# Side-chain substitutions in a minibinder against UPF0250 protein CMP95_11285

A surface that mixes greasy and charged side chains poses two problems for a binder: nonpolar groups need close-fitting cover, while polar groups need partners to replace the water they lose. The site considered here, on the UPF0250 protein CMP95_11285 from Gammaproteobacteria, presented such a mixture across helices, strands and loops.

Target sequence: MNNRIPLENLKIQFPCEYPIKVIGTTSPKFFMTVMQILLKYDPSLSLAKTSERMSREGKYTSITFQFFAQGEQQLKSMFAELKNCSMVRLVL

Starting minibinder, 74 residues: QDYAFAGLLKDGNLYIYRFDTKKTYRLPLSEEALSLYDGSPLSIEVDSEGNPLAFKILDDDEEPIETVEVDKNQ

A model of the two together, with the target as the first chain:
Amino acid sequence: MNNRIPLENLKIQFPCEYPIKVIGTTSPKFFMTVMQILLKYDPSLSLAKTSERMSREGKYTSITFQFFAQGEQQLKSMFAELKNCSMVRLVL
Amino acid sequence: QDYAFAGLLKDGNLYIYRFDTKKTYRLPLSEEALSLYDGSPLSIEVDSEGNPLAFKILDDDEEPIETVEVDKNQ
Repeated sequence: MNNRIPLENLKIQFPCEYPIKVIGTTSPKFFMTVMQILLKYDPSLSLAKTSERMSREGKYTSITFQFFAQGEQQLKSMFAELKNCSMVRLVL
Repeated sequence: QDYAFAGLLKDGNLYIYRFDTKKTYRLPLSEEALSLYDGSPLSIEVDSEGNPLAFKILDDDEEPIETVEVDKNQ
């Protein structure tokens, strides 16, 4: 079955809520390390705006943040900072 | 792997946006892929120019358990 979505202009329009997914190796400091980086770019973040999942064997942790994105350049800078963190494998 | 991407999951599709080219790529996810998306390690397979080719959901040994090819329909 093909679900055709007529999203001809699915562009990120700022400002918007953006559910950032950060995947990294499981570590006791992973959440707070990532959260401290994200707070530089969205001071409105709180624990209520986060959800956390572990991989099947617990080797990886995925955190989704309901991030308030204000612009493309801020997102790009934040992604770059996250990717410099050794615990982080992927940012979406 | 220095390419910066943003991802947006909407109506069963993962949209991947590449900041430097401003291009969006659509990956329709099956129900199984959607159920795995939140908990699994993930990767993006790219061509030699950094364009996304496929989205992979991995197990803890980094072996693909789902592969979703990029929909190039613009």

All structures and changes in binding came from computational prediction, and none was measured at the bench. Each mutant was built on the best design so far, called the baseline, and compared with it.

## F19L and I44V

The binder's loop residue Phe19 lay against the target's helical residues Glu72, Leu75, Lys76 and Phe79, while Ile44, in binder strand 4, grazed target Leu92. Shortening them to leucine and valine decreased predicted affinity, and no reliable binding arrangement emerged. Leucine may have covered the helix less well than the broad ring, although the valine could also have contributed.

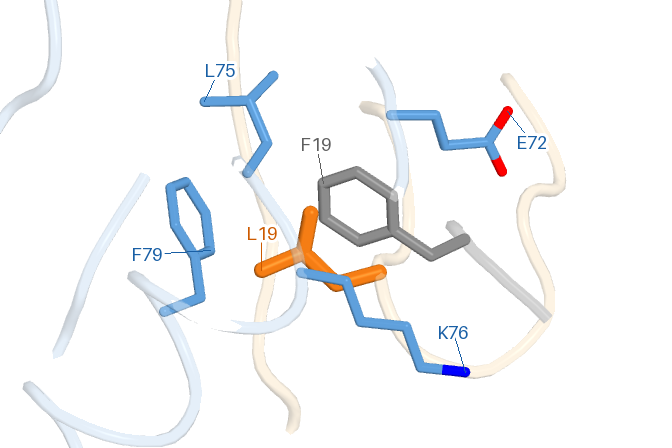
F19L laid onto the baseline pose beside target Glu72, Leu75, Lys76 and Phe79, with the old side chain gray, the new one orange and target residues blue. The close-ups each come from a single predicted structure, whose polar contacts are dashed; the discussion ignores those that don't recur across predictions.

## Y15Q and E62A

In binder strand 2, Tyr15 rested on target Leu10. The binder's loop residue Glu62 packed against and hydrogen-bonded to target Tyr60, and formed a salt bridge with target Arg89. Predicted affinity fell with glutamine and alanine in their places, and the binder's position became uncertain. Alanine cannot make either polar interaction and glutamine offers less nonpolar surface, so either loss might have been responsible.

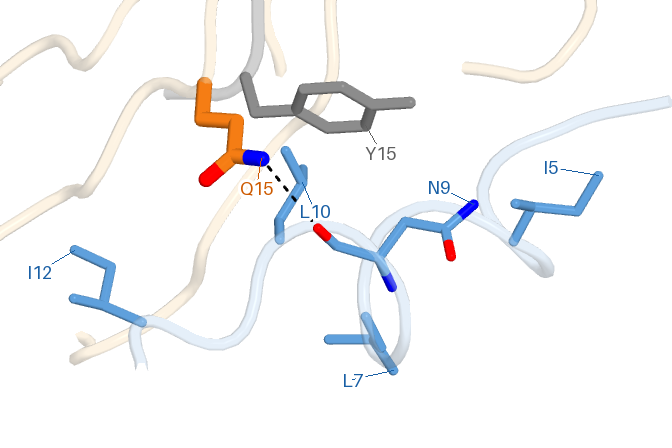
Y15Q near target Ile5, Leu7, Asn9, Leu10 and Ile12.

## K22I and D61P

Lys22, in binder strand 3, formed a salt bridge with target Glu72. The binder's loop residue Asp61 paired with target Lys59 but also sat near the like charge of target Glu57. Introducing isoleucine and proline lowered predicted affinity and left the complex poorly defined. Neither replacement can form a salt bridge, and proline may also have strained the loop.

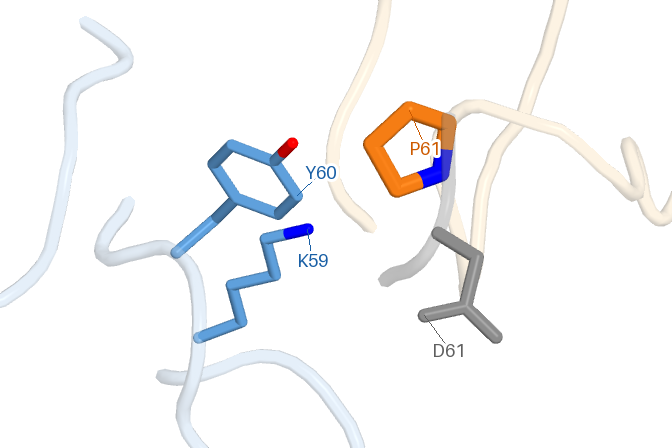
D61P beside target Lys59 and Tyr60.

## P41L and D61E

The binder's loop residue Pro41, which lay against target Ser55 and Tyr60, became leucine. Binder Asp61, near target Glu57 and Lys59, became glutamate. Predicted affinity increased greatly, and this mutant became the baseline.

Leu41 packed against target Tyr60 and Arg89, whereas Glu61 made no lasting contact. Elsewhere, binder Ala6 lost its packing on target Phe79, and binder Asp60 lost a hydrogen bond to the backbone of target Arg56. Better nonpolar coverage by leucine, relief of charge repulsion, or both may have outweighed these losses and the missing salt bridge.

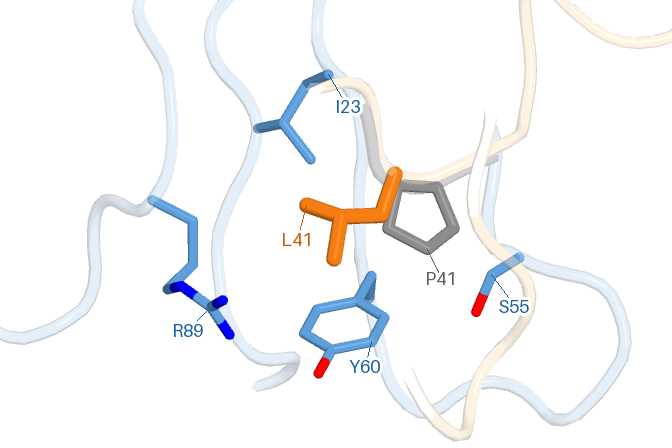
P41L among target Ile23, Ser55, Tyr60 and Arg89.

## Y15L and D60E

Binder Tyr15 now touched target Leu7 as well as Leu10. The binder's Asp60 sat against a target loop, hydrogen-bonding to its Ser55 and to the backbone of its Glu57 and Lys59. With leucine and glutamate substituted, predicted affinity dropped sharply, and the binder could not be placed reliably. Glutamate keeps the charge, but its extra methylene may have misaligned the hydrogen bonds; losing the tyrosine ring was another possible cost.

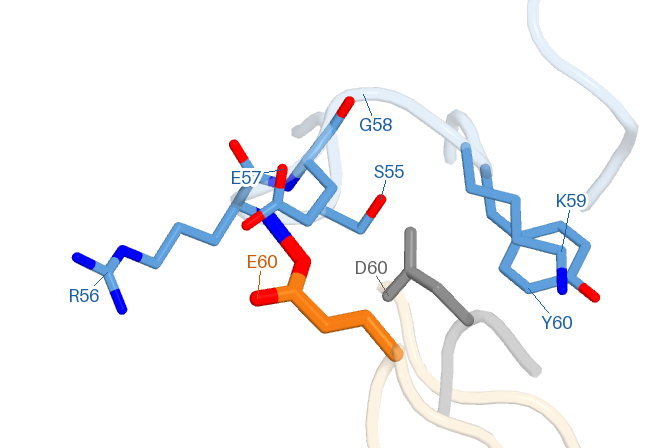
D60E beside the target stretch from Ser55 to Tyr60.

## A4V and F19T

The binder's loop residue Ala4, only brushing target Phe79 and Lys83, became valine, while binder Phe19 on the same target helix became threonine. A large decrease in predicted affinity followed, with no trustworthy model of the complex. Small, polar threonine probably could not replace the ring's packing, though valine's effect was not separated out.

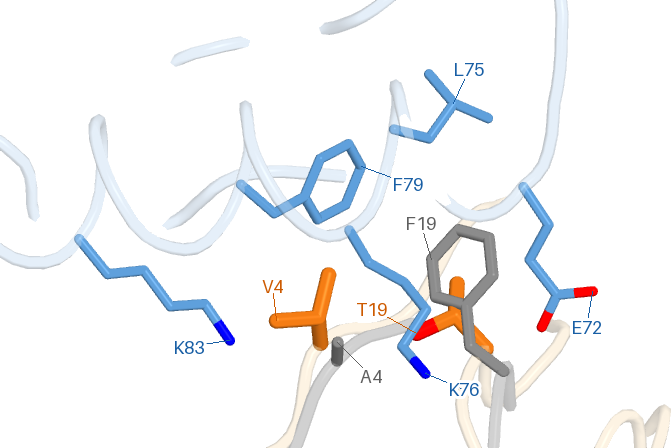
F19T and A4V laid onto the baseline pose, with target Glu72, Leu75, Lys76, Phe79 and Lys83.

## A6M and Y15I

Ala6, in binder strand 1, touched target Tyr18, and binder Tyr15 covered target Leu7 and Leu10. Methionine and isoleucine at these positions cut predicted affinity steeply and left the docking unresolved. Methionine may have been too bulky for the space, or isoleucine a poor substitute for a flat ring.

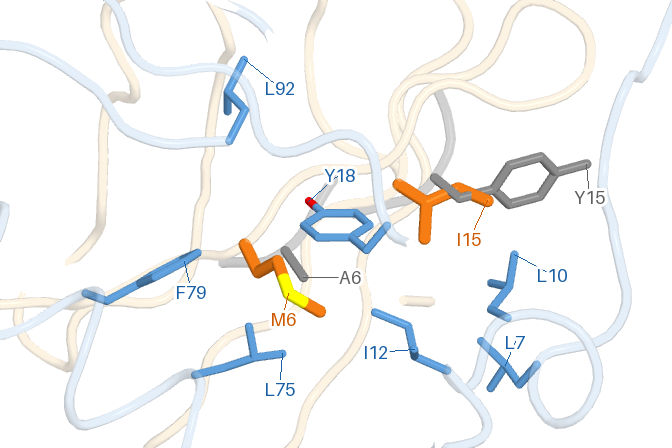
A6M and Y15I with target residues including Leu7, Leu10, Tyr18 and Phe79.

## D60N and E62D

Binder Asp60, bonded to the target loop around Ser55, became asparagine. Binder Glu62, the partner of target Tyr60 and Arg89, became aspartate. Predicted affinity was much lower, and no dependable contacts could be read. Even similar side chains differ: a neutral amide accepts hydrogen bonds less strongly than a carboxylate, and the shorter acid may not have reached its partners.

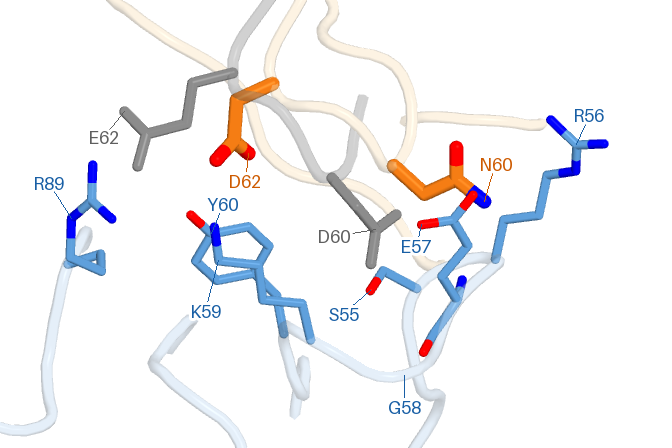
D60N and E62D laid onto the baseline pose, with target Ser55 to Tyr60 and Arg89.

## Y37L and E62D

Tyr37, in the binder's first helix, lay against target Lys21. It became leucine, while binder Glu62, beside target Tyr60 and Arg89, again became aspartate. The pair greatly reduced predicted affinity, leaving the binding mode unclear. The recurrence of E62D suggested that reach mattered, but losing the ring against lysine's hydrocarbon chain could equally have hurt.

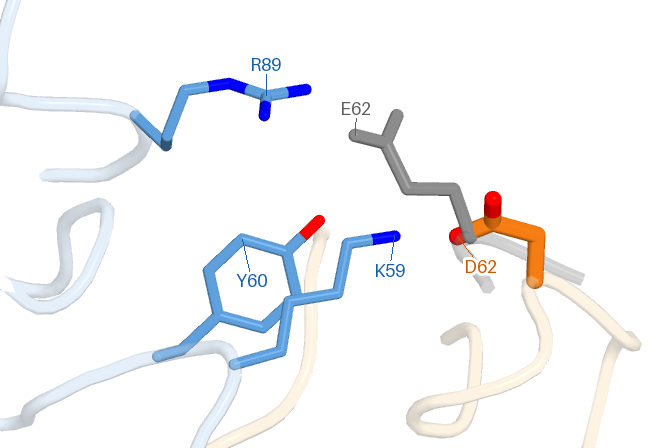
E62D near target Lys59, Tyr60 and Arg89.

## G7V and D60E

Gly7, in binder strand 1, hydrogen-bonded through its backbone to target Tyr18. Valine replaced it, and glutamate replaced binder Asp60 at the target's Ser55 loop. Predicted affinity fell far below the baseline, and the model offered no convincing placement. A mismatch between the longer acid and the loop was again plausible, perhaps compounded by crowding from valine.

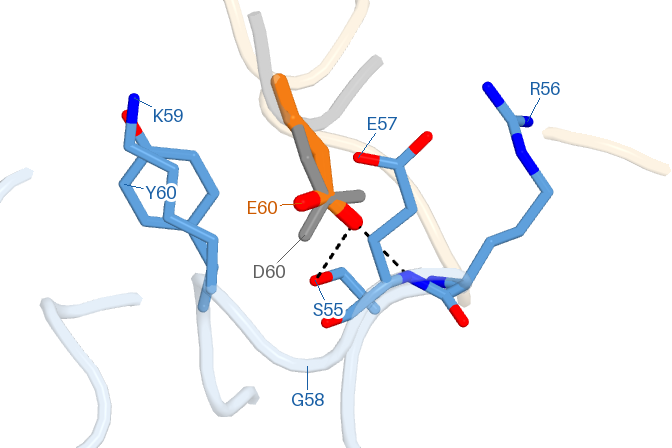
D60E with target Ser55, Arg56, Glu57, Gly58, Lys59 and Tyr60.

## K22R and L42R

Arginine replaced both binder Lys22, paired with target Glu72, and Leu42 of binder strand 4, nestled against target Ile23 and Leu90. The loss in predicted affinity was large, and the geometry of the complex was uncertain. Position 22 kept its charge, so the likelier cause was placing a bulky charged group on the nonpolar patch opposite position 42.

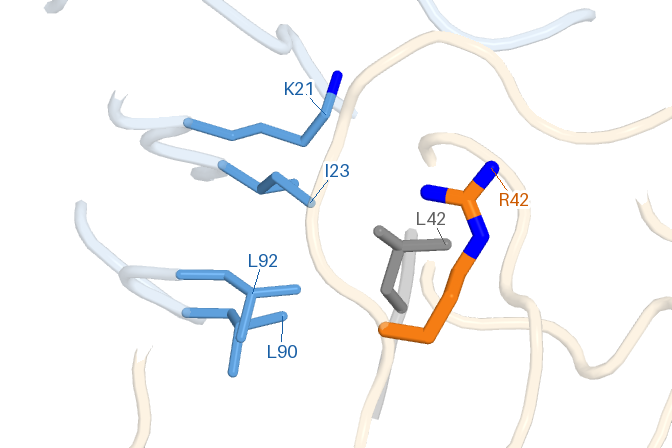
L42R laid onto the baseline pose, with target Lys21, Ile23, Leu90 and Leu92.

## A4S and L8Q

Binder Ala4 lightly touched target Phe79 and Lys83, and Leu8, in binder strand 1, scarcely reached target Ile5. Changing them to serine and glutamine increased predicted affinity, and both substitutions entered the baseline.

Ser4 packed against target Phe79, and Gln8 against target Leu10. Polar side chains can pack through their carbon atoms too, and firmer contact at either position may explain the gain.

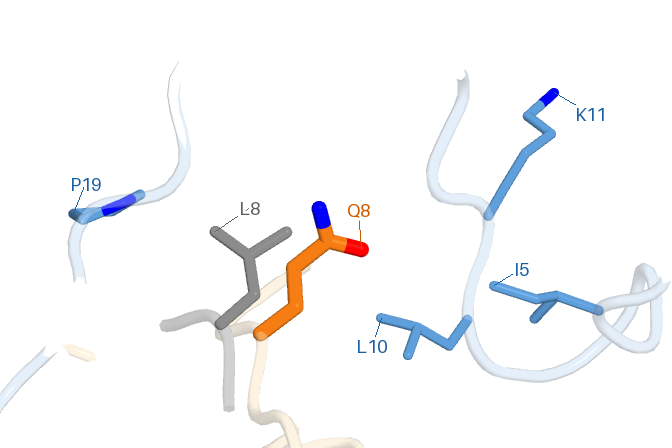
L8Q among target Ile5, Leu10, Lys11 and Pro19.

## S4L and A6G

Binder Ser4, resting on target Phe79, became leucine, and binder Ala6, against target Tyr18, became glycine. Predicted affinity rose, making this mutant the baseline.

Leu4 spread across target Lys76, Phe79, Ala80 and Lys83, while Gly6 only skimmed target Tyr18, Phe79 and Leu92. Leucine probably buried more of the helix, including the hydrocarbon portions of its lysines. Whether glycine helped or was merely tolerated remained unknown.

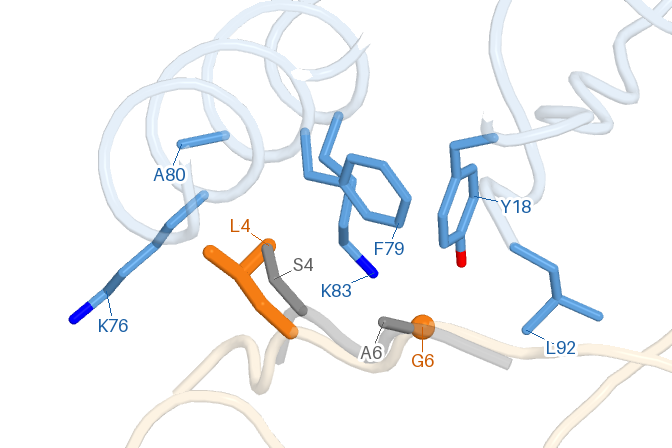
S4L and A6G with target Tyr18, Lys76, Phe79, Ala80, Lys83 and Leu92.

## Y37Q and D71T

Binder Tyr37 lay along target Lys21, and the binder's loop residue Asp71 had a glancing contact with target Arg4. With glutamine and threonine there, predicted affinity decreased steeply, and no clear orientation emerged. Like Y37L, this pointed toward a role for the ring, though both mutants carried a second substitution.

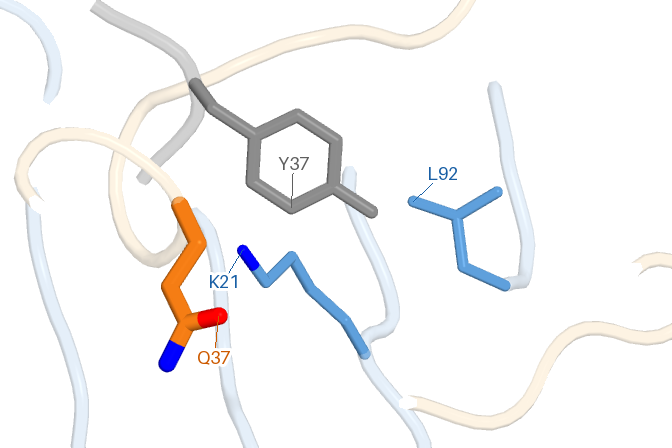
Y37Q beside target Lys21 and Leu92.

## Y3F and K22Y

The binder's loop residue Tyr3, by now just brushing target Lys83, became phenylalanine, and binder Lys22, paired with target Glu72, became tyrosine. Predicted affinity went down.

Phe3 kept the marginal contact. Tyr22 packed against target Lys11 and Glu72, with a hydrogen bond replacing the salt bridge, and binder Asp38 gained a backbone hydrogen bond to target Ser62. However, binder Gln8 and Tyr15 lost their packing on target Leu10, as did binder Leu4 on target Ala80. The lost charge pair and packing probably outweighed the gains.

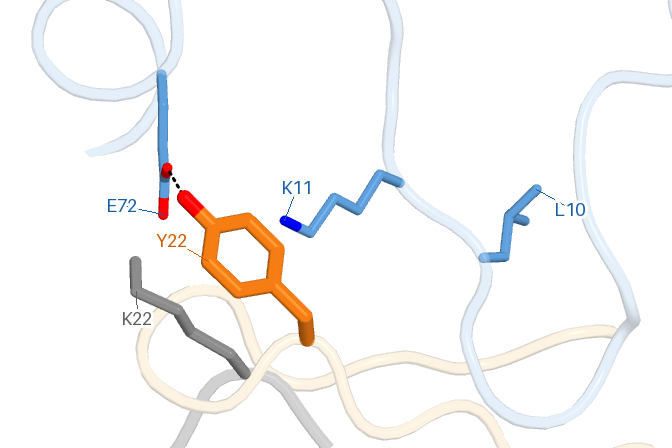
K22Y near target Leu10, Lys11 and Glu72.

## D60K and D71E

In this baseline, binder Asp60 hydrogen-bonded to target Ser55 and the backbone from Arg56 to Lys59, while binder Asp71 grazed target Arg4. Substituting lysine and glutamate brought a large drop in predicted affinity, with no credible docked structure. Lysine's ammonium group cannot accept hydrogen bonds, making it a likelier cause than the peripheral substitution.

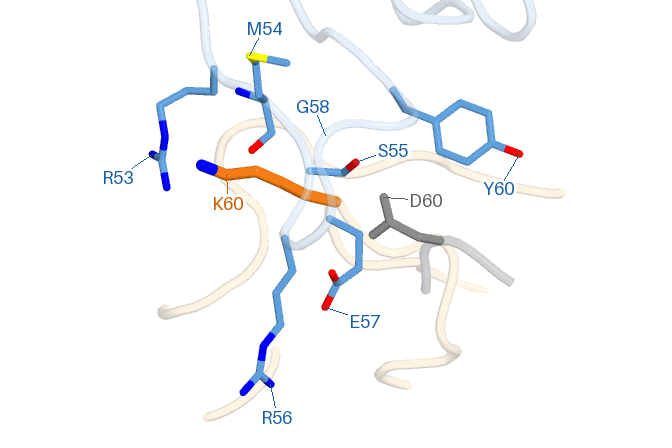
D60K laid onto the baseline pose, with target Arg53 to Gly58 and Tyr60.

## G7V and L42N

Binder Gly7, bonded through its backbone to target Tyr18, became valine, and binder Leu42, on target Ile23 and Leu90, became asparagine. Predicted affinity decreased greatly.

Val7 touched target Leu92 but lacked the hydrogen bond, and Asn42 made only faint contact with the nonpolar patch. Binder Asp38 and Leu41 gained packing on target Arg53 and Leu90, respectively. Meanwhile, binder Leu4 lost target Ala80 and Lys83, and binder Tyr17 lost its hydrogen bond to target Glu72. Either substitution may have shifted how the binder sat.

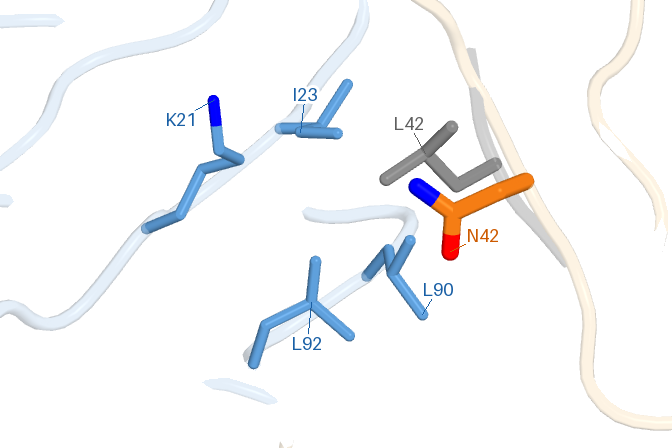
L42N among target Lys21, Ile23, Leu90 and Leu92.

## F5Y and Y17K

Phe5, in binder strand 1, skimmed target Phe79, Val91 and Leu92. Tyr17, in binder strand 2, packed against and hydrogen-bonded to target Glu72. Their replacement by tyrosine and lysine lowered predicted affinity sharply.

Tyr5 remained peripheral, Lys17 formed a salt bridge with target Glu72, and binder Ile44 gained packing on target Leu90. Packing was lost between binder Gln8 and target Leu10, and between binder Leu41 and target Arg89, as was a backbone hydrogen bond joining binder Gly39 to target Ser55. The new charge pair apparently could not offset the wider loosening.

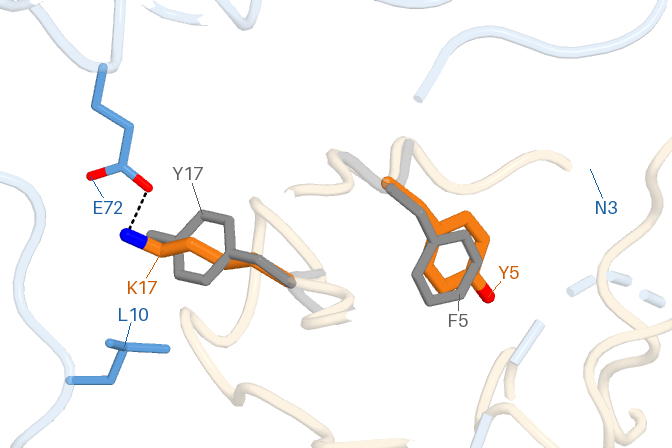
Y17K and F5Y with target Asn3, Leu10 and Glu72.

## What the predictions favored

The best design came from the S4L and A6G mutant. Relative to the start it carried A4L, A6G, L8Q, P41L and D61E, with far higher predicted affinity and a confidently modelled interface.

Final sequence: QDYLFGGQLKDGNLYIYRFDTKKTYRLPLSEEALSLYDGSLLSIEVDSEGNPLAFKILDDEEEPIETVEVDKNQ

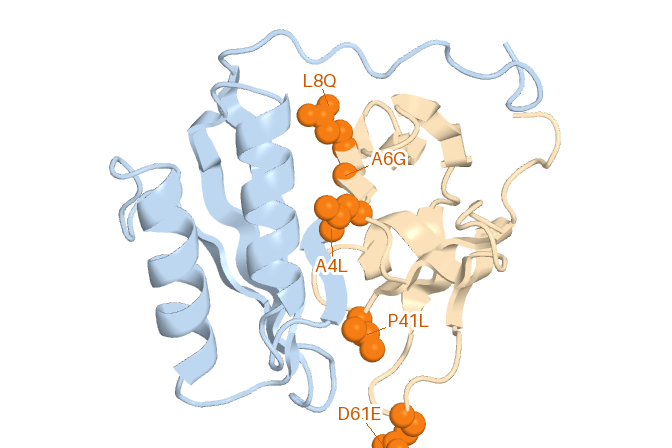
The final complex, with the target pale blue, the binder pale orange and side chains that differ from the start as orange spheres.

Because substitutions came in pairs, preferences at single positions remain inferences. The predictions favored leucine at binder position 4 and phenylalanine at 19 against the target's Phe79 helix, leucine at 41 against target Tyr60 and Arg89, and leucine at 42 over target Ile23 and Leu90. They also favored binder tyrosines at 15, 17 and 37, facing target Leu10, Glu72 and Lys21 respectively, with small residues at 6 and 7 and glutamine at 8.

Among charged contacts, the predictions favored keeping binder Asp60 at the target's Ser55 loop, binder Glu62 at target Tyr60 and Arg89, and binder Lys22 at target Glu72. Binder Asp38, paired with target Lys21 and Arg53, was never varied. The changes to avoid, on this computed evidence, were removing the interface rings, putting polar or charged groups at binder position 42, and altering the length or charge of the binder's acids at 60 and 62.